Biochemist: The target is a bacterial BIG2 domain-containing protein, with this sequence: MRRIRLTALLLLVACDNPMTIPVAMSISISPAELSFTAIGQTASVIATVKDQNGAPMAAMIEWMTTDESVASISSEGPVSSITVTSAGTGTATIVASSHPVAVSAAVTVVQDSGATTTLPSADRG

The starting minibinder is: SPPYPGVRLFLMRRKGKVAFLLLAEEEEPAEIARRTIKELLDAKMEEIRGVDAYSGRLPFLFEVPIPKGEDEEEFARRAEEAKKEILRRLGQ

The predicted pose of the binder on its target:
Amino acid sequence: MRRIRLTALLLLVACDNPMTIPVAMSISISPAELSFTAIGQTASVIATVKDQNGAPMAAMIEWMTTDESVASISSEGPVSSITVTSAGTGTATIVASSHPVAVSAAVTVVQDSGATTTLPSADRG
Amino acid sequence: SPPYPGVRLFLMRRKGKVAFLLLAEEEEPAEIARRTIKELLDAKMEEIRGVDAYSGRLPFLFEVPIPKGEDEEEFARRAEEAKKEILRRLGQ
């Protein structure tokens, strides 16, 4: 019959904590790498912002690609999921940012097996 | 040979700002980029450090809002010049 009557001591934990407001401490991206074997393929990419306690939090996410001619994205605003489309052979980086954190993922596009040859037409202005 | 192998620098234009993404294996390239952006754009700059989820390299994102009243195309041209100068200073 032990009383678990230490409740009075728990009431003294009212020390303020500047970390009670969610603060973006990290952002993750999945998948970390996209390998396309042809132009016109698509894949979904998801970013998650976590607070100082490691808990997912709501946040505005800005998405960027370093080369839309290689990897285009279909983000129309601050969303946690986008579609990446292989637009041309080469490499690009996808960036998801939610101030003050950012994360990037690699994109590689090859045209495998040579089954389809995209002619490298001369650029026209 | 370049003293910073594996460095990649990208310039991205967004509405109302430009953004430089530097992928590097060490921090010195970021110091060079930061200084150069300040010198050539002379504008507010926000730096965001990230993690490249694939390689673990140090992505440095430099966001530079276009000052109010500035011609956005002229500012973007100056940003391209800044990118070229960063690459030159990095030995690229």

Structural biologist: Every structure and every verdict on binding here comes from computation, not from experiment.

Biochemist: What does I48->Y do, in the binder's third strand?

Structural biologist: It is predicted to be strongly beneficial, and the mutant becomes the template. Isoleucine touches the target's H99 and V101, while tyrosine lies along the whole stretch from S97 to V101. The binder's R49 gains backbone hydrogen bonds to the target's P100 and A102, though some polar contacts elsewhere are lost. The gain may owe as much to this reseating of the strand as to the ring itself.

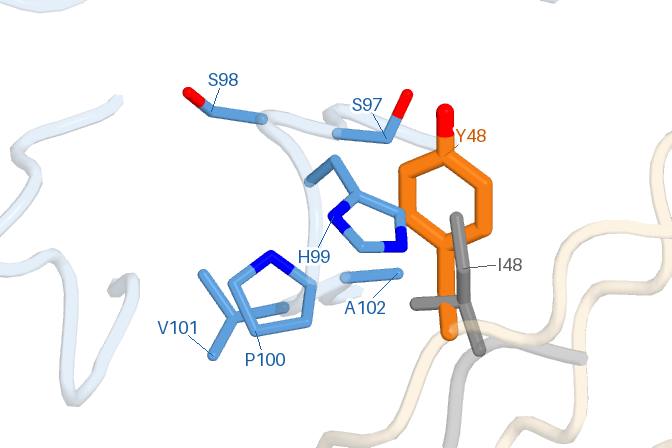
I48->Y beside target residues S97 to A102, with the old side chain gray, the new one orange and the target's residues blue. Throughout, dashed lines are the polar contacts of just the one model drawn; the discussion ignores those that don't recur across predictions.

Biochemist: And F10->E, in the first strand?

Structural biologist: That is computed to be unfavorable. Both side chains meet the target's T66, but the binder's R14 and V51 lose hydrogen bonds to the target backbone. A carboxylate is probably a poor replacement for a broad nonpolar ring against threonine.

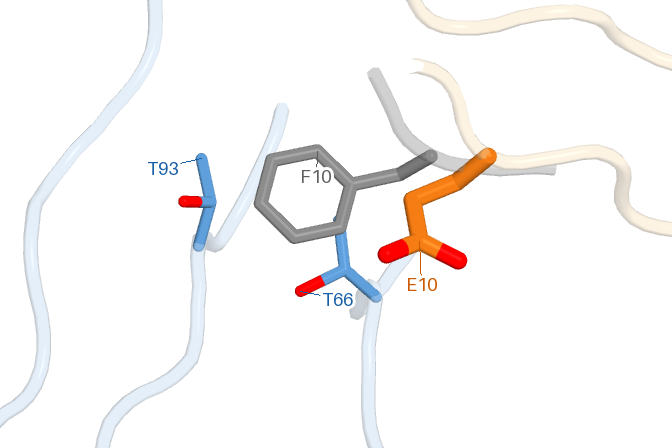
F10->E near the target's T66 and T93.

Biochemist: What about the uncharged version, F10->Q?

Structural biologist: The prediction is strongly deleterious. Glutamine still reaches T66, but the binder's M12 loses the target's T65, and its Y54 loses A106 and a hydrogen bond to E33. Charge alone therefore cannot explain the glutamate result, and I suspect the missing ring in both.

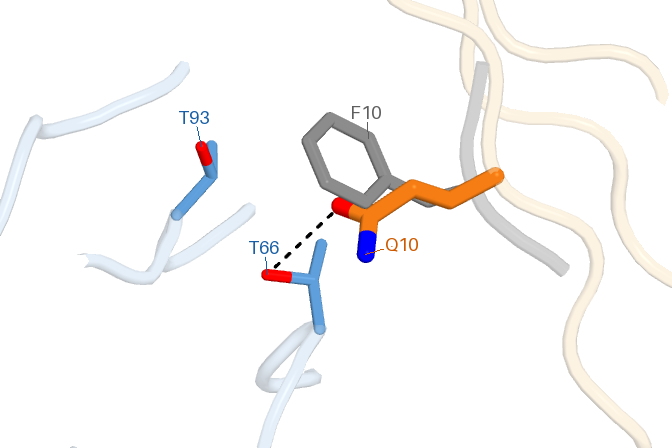
F10->Q near the target's T66 and T93.

Biochemist: How does L23->S/R49->N/D52->F fare, across the second strand, the third and the following loop?

Structural biologist: It is predicted to be deleterious, so the template stays. S23 gives up light contacts with the target's T93 and S104, N49 keeps the backbone pairing, and F52 only grazes S104. The binder's V51 and Y54 also lose hydrogen bonds, but no single substitution can be blamed.

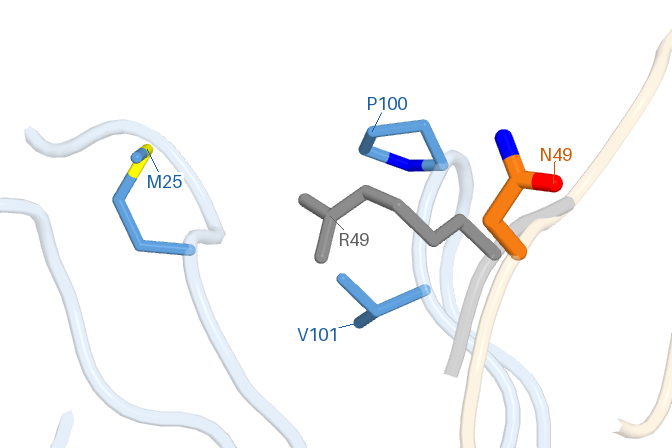
R49->N with the target's M25, P100 and V101.

Biochemist: And P2->N/Y54->H/E63->M, in two loops and the fourth strand?

Structural biologist: This mutant is computed to be favorable, and all three substitutions carry forward. Position 2 stays off the interface. H54 lies against the target's E33 and A106 as tyrosine did, here without the hydrogen bond. M63 settles on the target's M64, which glutamate only brushed, and the binder's K17 regains a salt bridge to the target's E62. Removing an acid near E62 plausibly helps, though nothing isolates that effect.

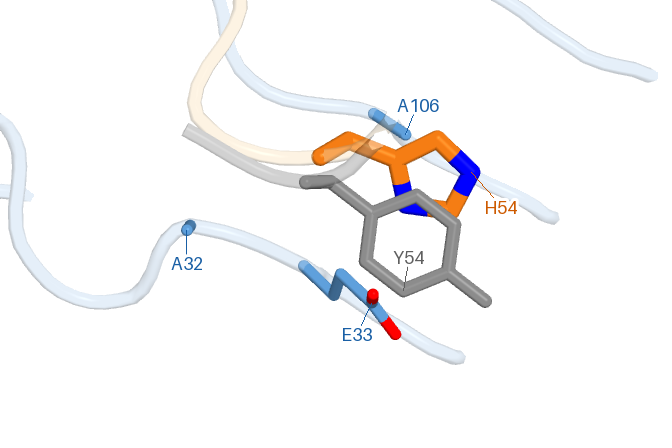
Y54->H with the target's A32, E33 and A106.

Biochemist: What happens with P59->L, in the fourth strand?

Structural biologist: The substitution is predicted to be strongly beneficial and joins the template. Proline only skims the target's A102 and S104, whereas leucine sits firmly against both and V103. A larger hydrophobic side chain probably covers this strand better, and replacing proline may also suit the binder's own sheet.

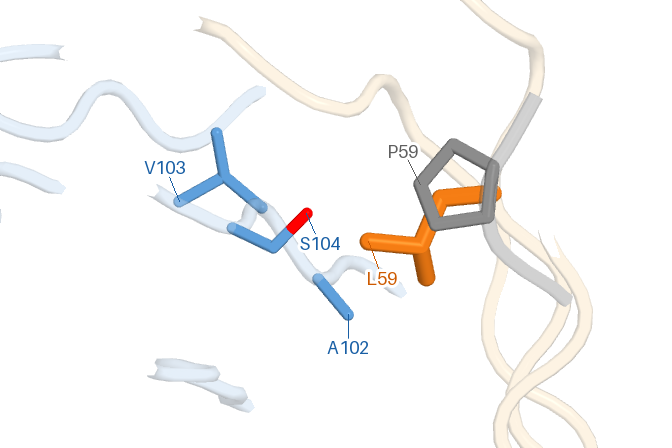
P59->L against the target's A102, V103 and S104.

Biochemist: And its isomer, L59->I?

Structural biologist: Predicted to be neutral, so leucine stays. Isoleucine loses the target's S104 but keeps A102 and V103, suggesting that covering this nonpolar pair matters more than the exact branching.

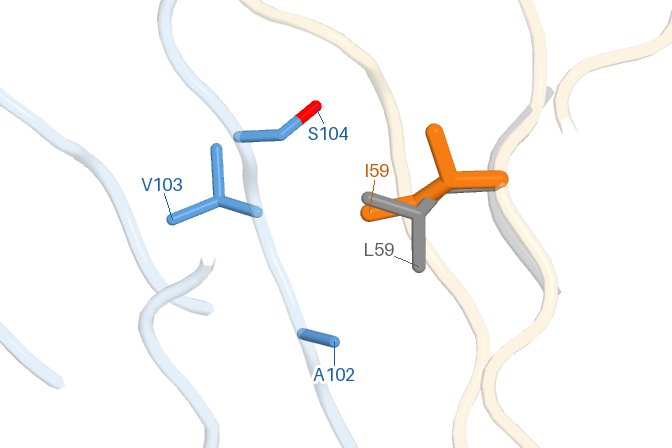
L59->I against the target's A102, V103 and S104.

Biochemist: What about A53->Q, in the loop after the third strand?

Structural biologist: It makes no real computed difference. Glutamine keeps alanine's contact with the target's A32 and its backbone bond to S104, adds contact with I29 and V103, and hydrogen-bonds to the I29 backbone. The cost of immobilizing a flexible polar side chain may cancel those additions.

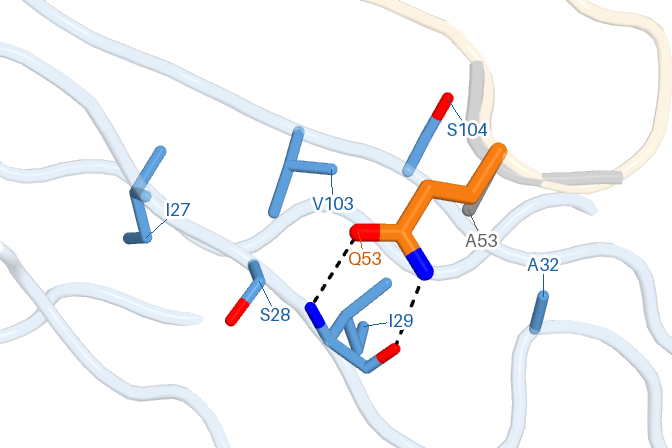
A53->Q among the target's I29, A32, V103 and S104.

Biochemist: How about F10->Y?

Structural biologist: Tyrosine is predicted to be neutral. It rests on the target's T66 just as phenylalanine does. Set beside glutamate and glutamine, this supports a preference for an aromatic ring, with or without a hydroxyl.

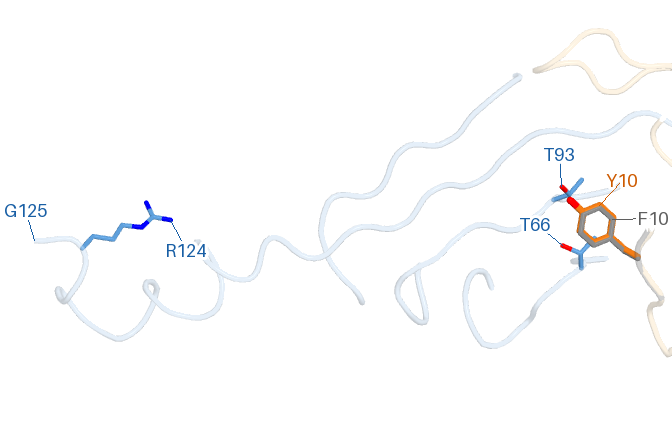
F10->Y near the target's T66 and T93.

Biochemist: And H54->W, in the loop?

Structural biologist: The computed effect is negligible. In the current template, histidine does hydrogen-bond to the target's E33. Tryptophan loses that bond but still touches E33 and A106, so the bond seems dispensable and the extra bulk unrewarded.

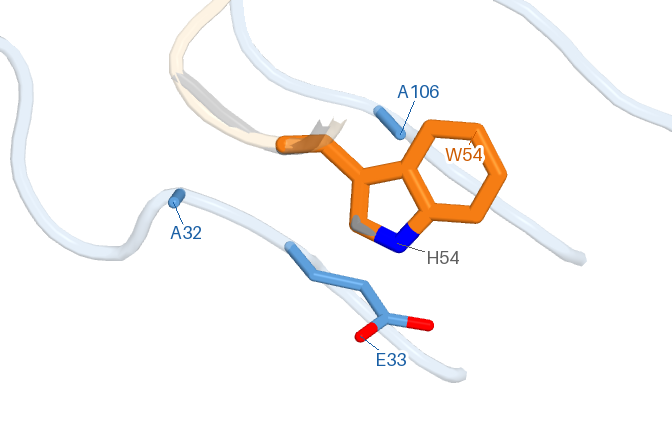
H54->W with the target's A32, E33 and A106.

Biochemist: What comes of K17->G/V51->T/H54->N, in the second strand and that loop?

Structural biologist: Together they are predicted to be neutral. Glycine drops the salt bridge to the target's E62, T51 keeps the backbone bond to S104, and N54 touches E33 and A106 without a hydrogen bond. The binder's R14 loses contacts while its A19 gains the target's M64, so opposing effects could be hidden here.

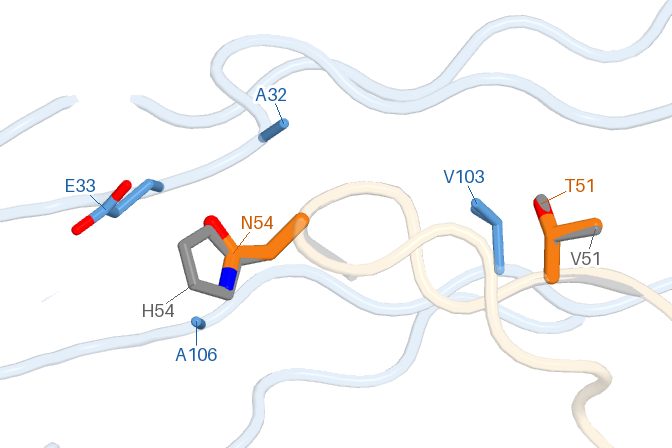
H54->N and V51->T with the target's A32, E33, V103 and A106.

Biochemist: And R49->I alone, in the third strand?

Structural biologist: Predicted binding is essentially unchanged. Either residue bonds to the target's P100 and A102 through its backbone, which likely explains why the side chain can vary so much.

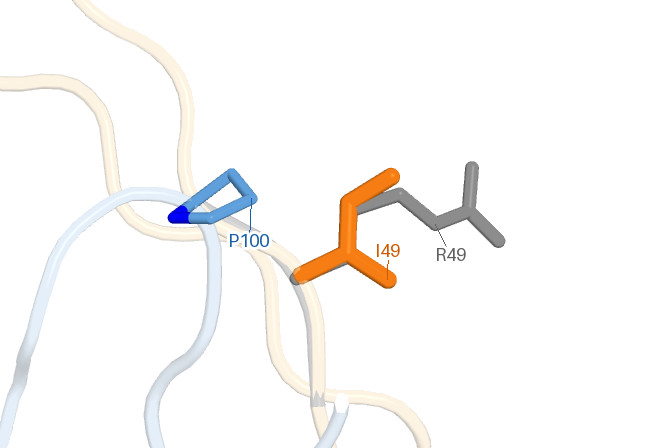
R49->I beside the target's P100.

Biochemist: What about E46->D, earlier in that strand?

Structural biologist: That is computed to be neutral. The shorter acid hardly reaches the target's H99, which glutamate lies against, so this contact probably contributes little.

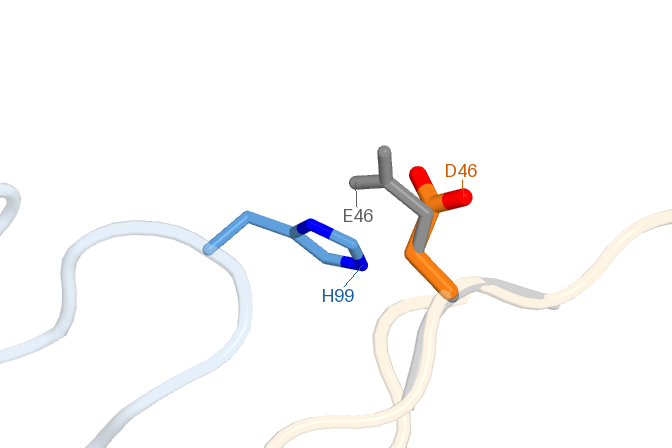
E46->D beside the target's H99.

Biochemist: What does H54->R do?

Structural biologist: It too is predicted to be neutral. Arginine replaces the hydrogen bond to the target's E33 with a salt bridge and keeps the A106 contact. Water competes well for exposed charges, which may be why the pairing earns nothing.

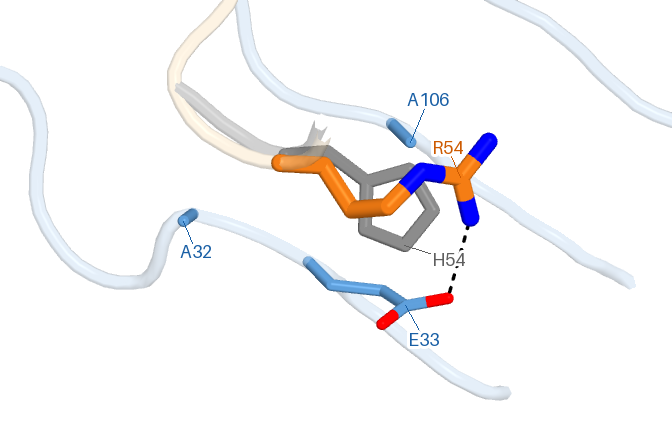
H54->R with the target's A32, E33 and A106.

Biochemist: And K17->N, in the second strand?

Structural biologist: The prediction shows no appreciable change. Asparagine makes no lasting contact with the target, so the salt bridge to E62 goes, and the binder's R14 lies less closely against the target's E62 and E76. Lysine's bridge appears optional.

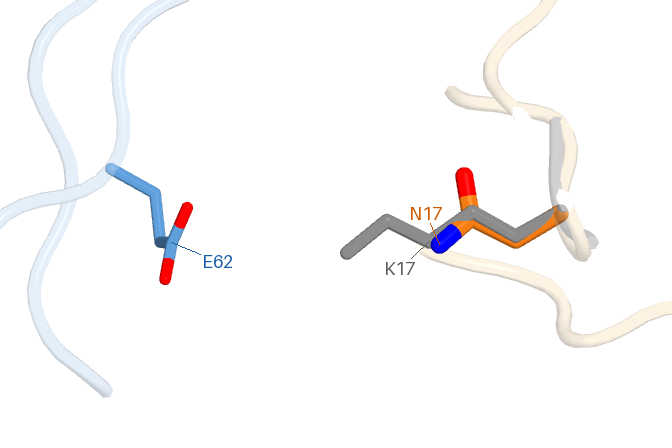
K17->N near the target's E62.

Biochemist: How does R8->A/L21->I/R49->Y fare, across the first three strands?

Structural biologist: The combination is computed to be neutral. Position 8 stays clear of the target, I21 keeps the target's V95 while trading T93 for M64, and Y49 preserves the backbone pairing. The binder's M12 loses the target's M64 and T65 as its A19 picks up M64, so the nonpolar contacts seem to be redistributed.

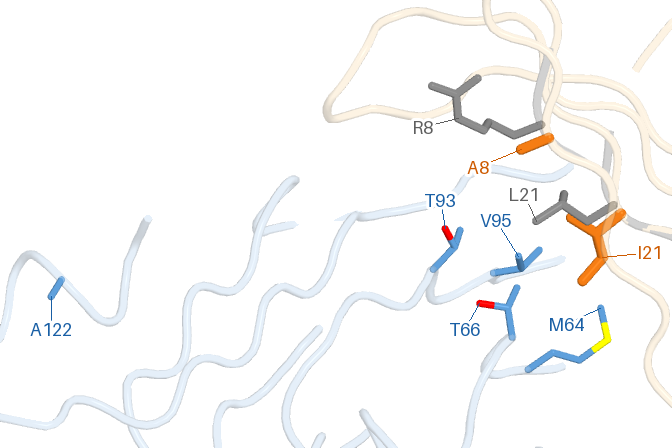
L21->I and R8->A, with the target's M64, T66, T93 and V95.

Biochemist: And M63->I, in the fourth strand?

Structural biologist: Its predicted effect is neutral. Isoleucine only brushes the target's M64, and the binder's R14 loses its hydrogen bond to the W63 backbone. Methionine's closer fit is apparently unnecessary, and both residues avoid putting an acid near the target's E62.

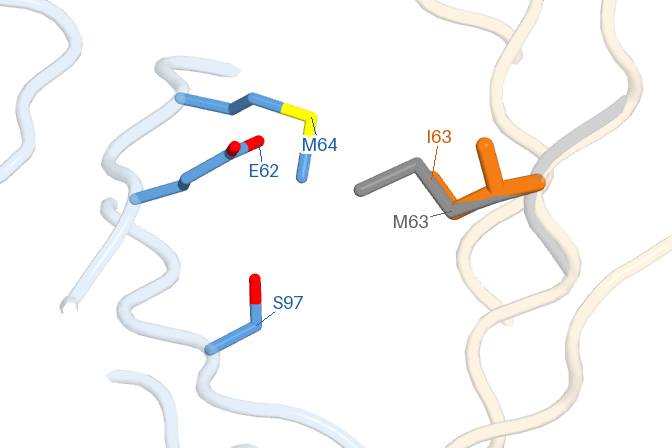
M63->I near the target's E62, M64 and S97.

Biochemist: What about Y48->L, in the third strand?

Structural biologist: Leucine is predicted to be neutral. It keeps the target's H99, P100 and V101 but gives up S97, S98 and A102, so the ring's wide reach is not essential in this template. Leucine does touch P100, unlike the original isoleucine, but the contacts do not fully explain tyrosine's large earlier gain.

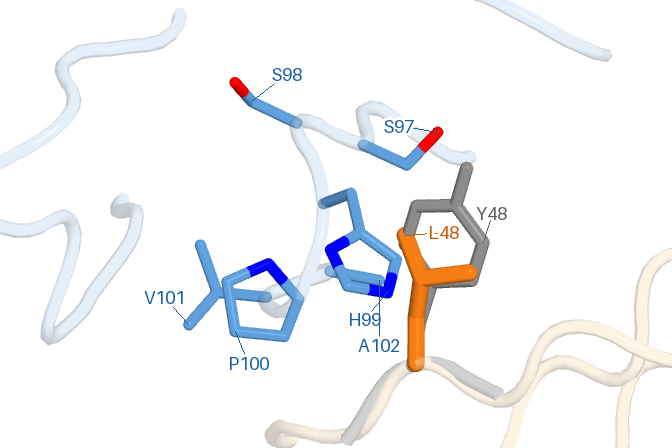
Y48->L beside target residues S97 to A102.

Biochemist: And K17->M?

Structural biologist: Again the computed outcome is neutral. Methionine makes no stable target contact and forfeits the E62 salt bridge, while the binder's R14 loosens and its A19 gains the target's M64. As with asparagine, the lost charge costs nothing evident.

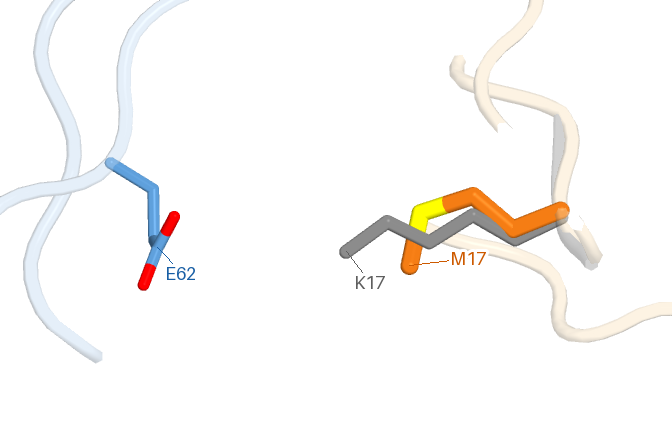
K17->M near the target's E62.

Biochemist: Which design comes out best overall?

Structural biologist: The template carrying P2->N/I48->Y/Y54->H/P59->L/E63->M. It is predicted to be far better than the start, with a confidently modelled interface, and its sequence is: SNPYPGVRLFLMRRKGKVAFLLLAEEEEPAEIARRTIKELLDAKMEEYRGVDAHSGRLLFLFMVPIPKGEDEEEFARRAEEAKKEILRRLGQ

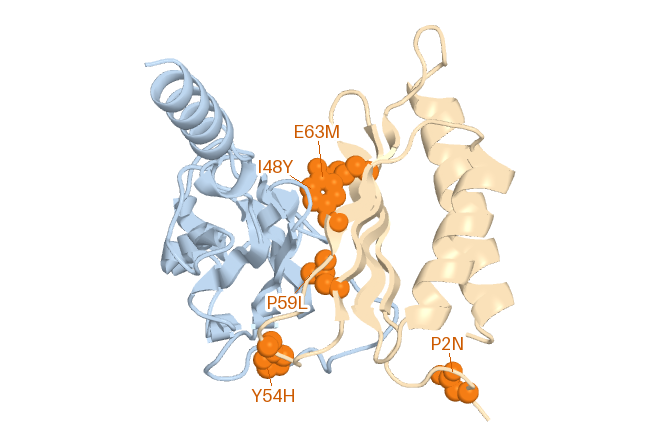
The whole final complex, with the target pale blue, the binder pale orange and the side chains that differ from the start as orange spheres.

Biochemist: So what does this target want from a binder?

Structural biologist: The predictions favor backbone pairing with nonpolar cover around it. Binder positions 49, 51 and 53 hydrogen-bond through their backbones to the target's P100, A102 and S104, and tolerate different side chains. The largest gains come at 48, where tyrosine or leucine covers the target's H99 to V101, and at 59, where leucine or isoleucine covers A102 and V103. Position 10 favors an aromatic ring against the target's T66, while hydrophobic residues at 12, 21, 61 and 63 cover the face around its M64 and V95.

The binder's R14 forms salt bridges with the target's E62 and E76, though it is never substituted, so its importance is untested. Charge pairing at 17 or 54 brings no predicted advantage. The predictions argue against glutamate or glutamine at 10, proline at 59, the original isoleucine at 48 and, more tentatively, an acid at 63.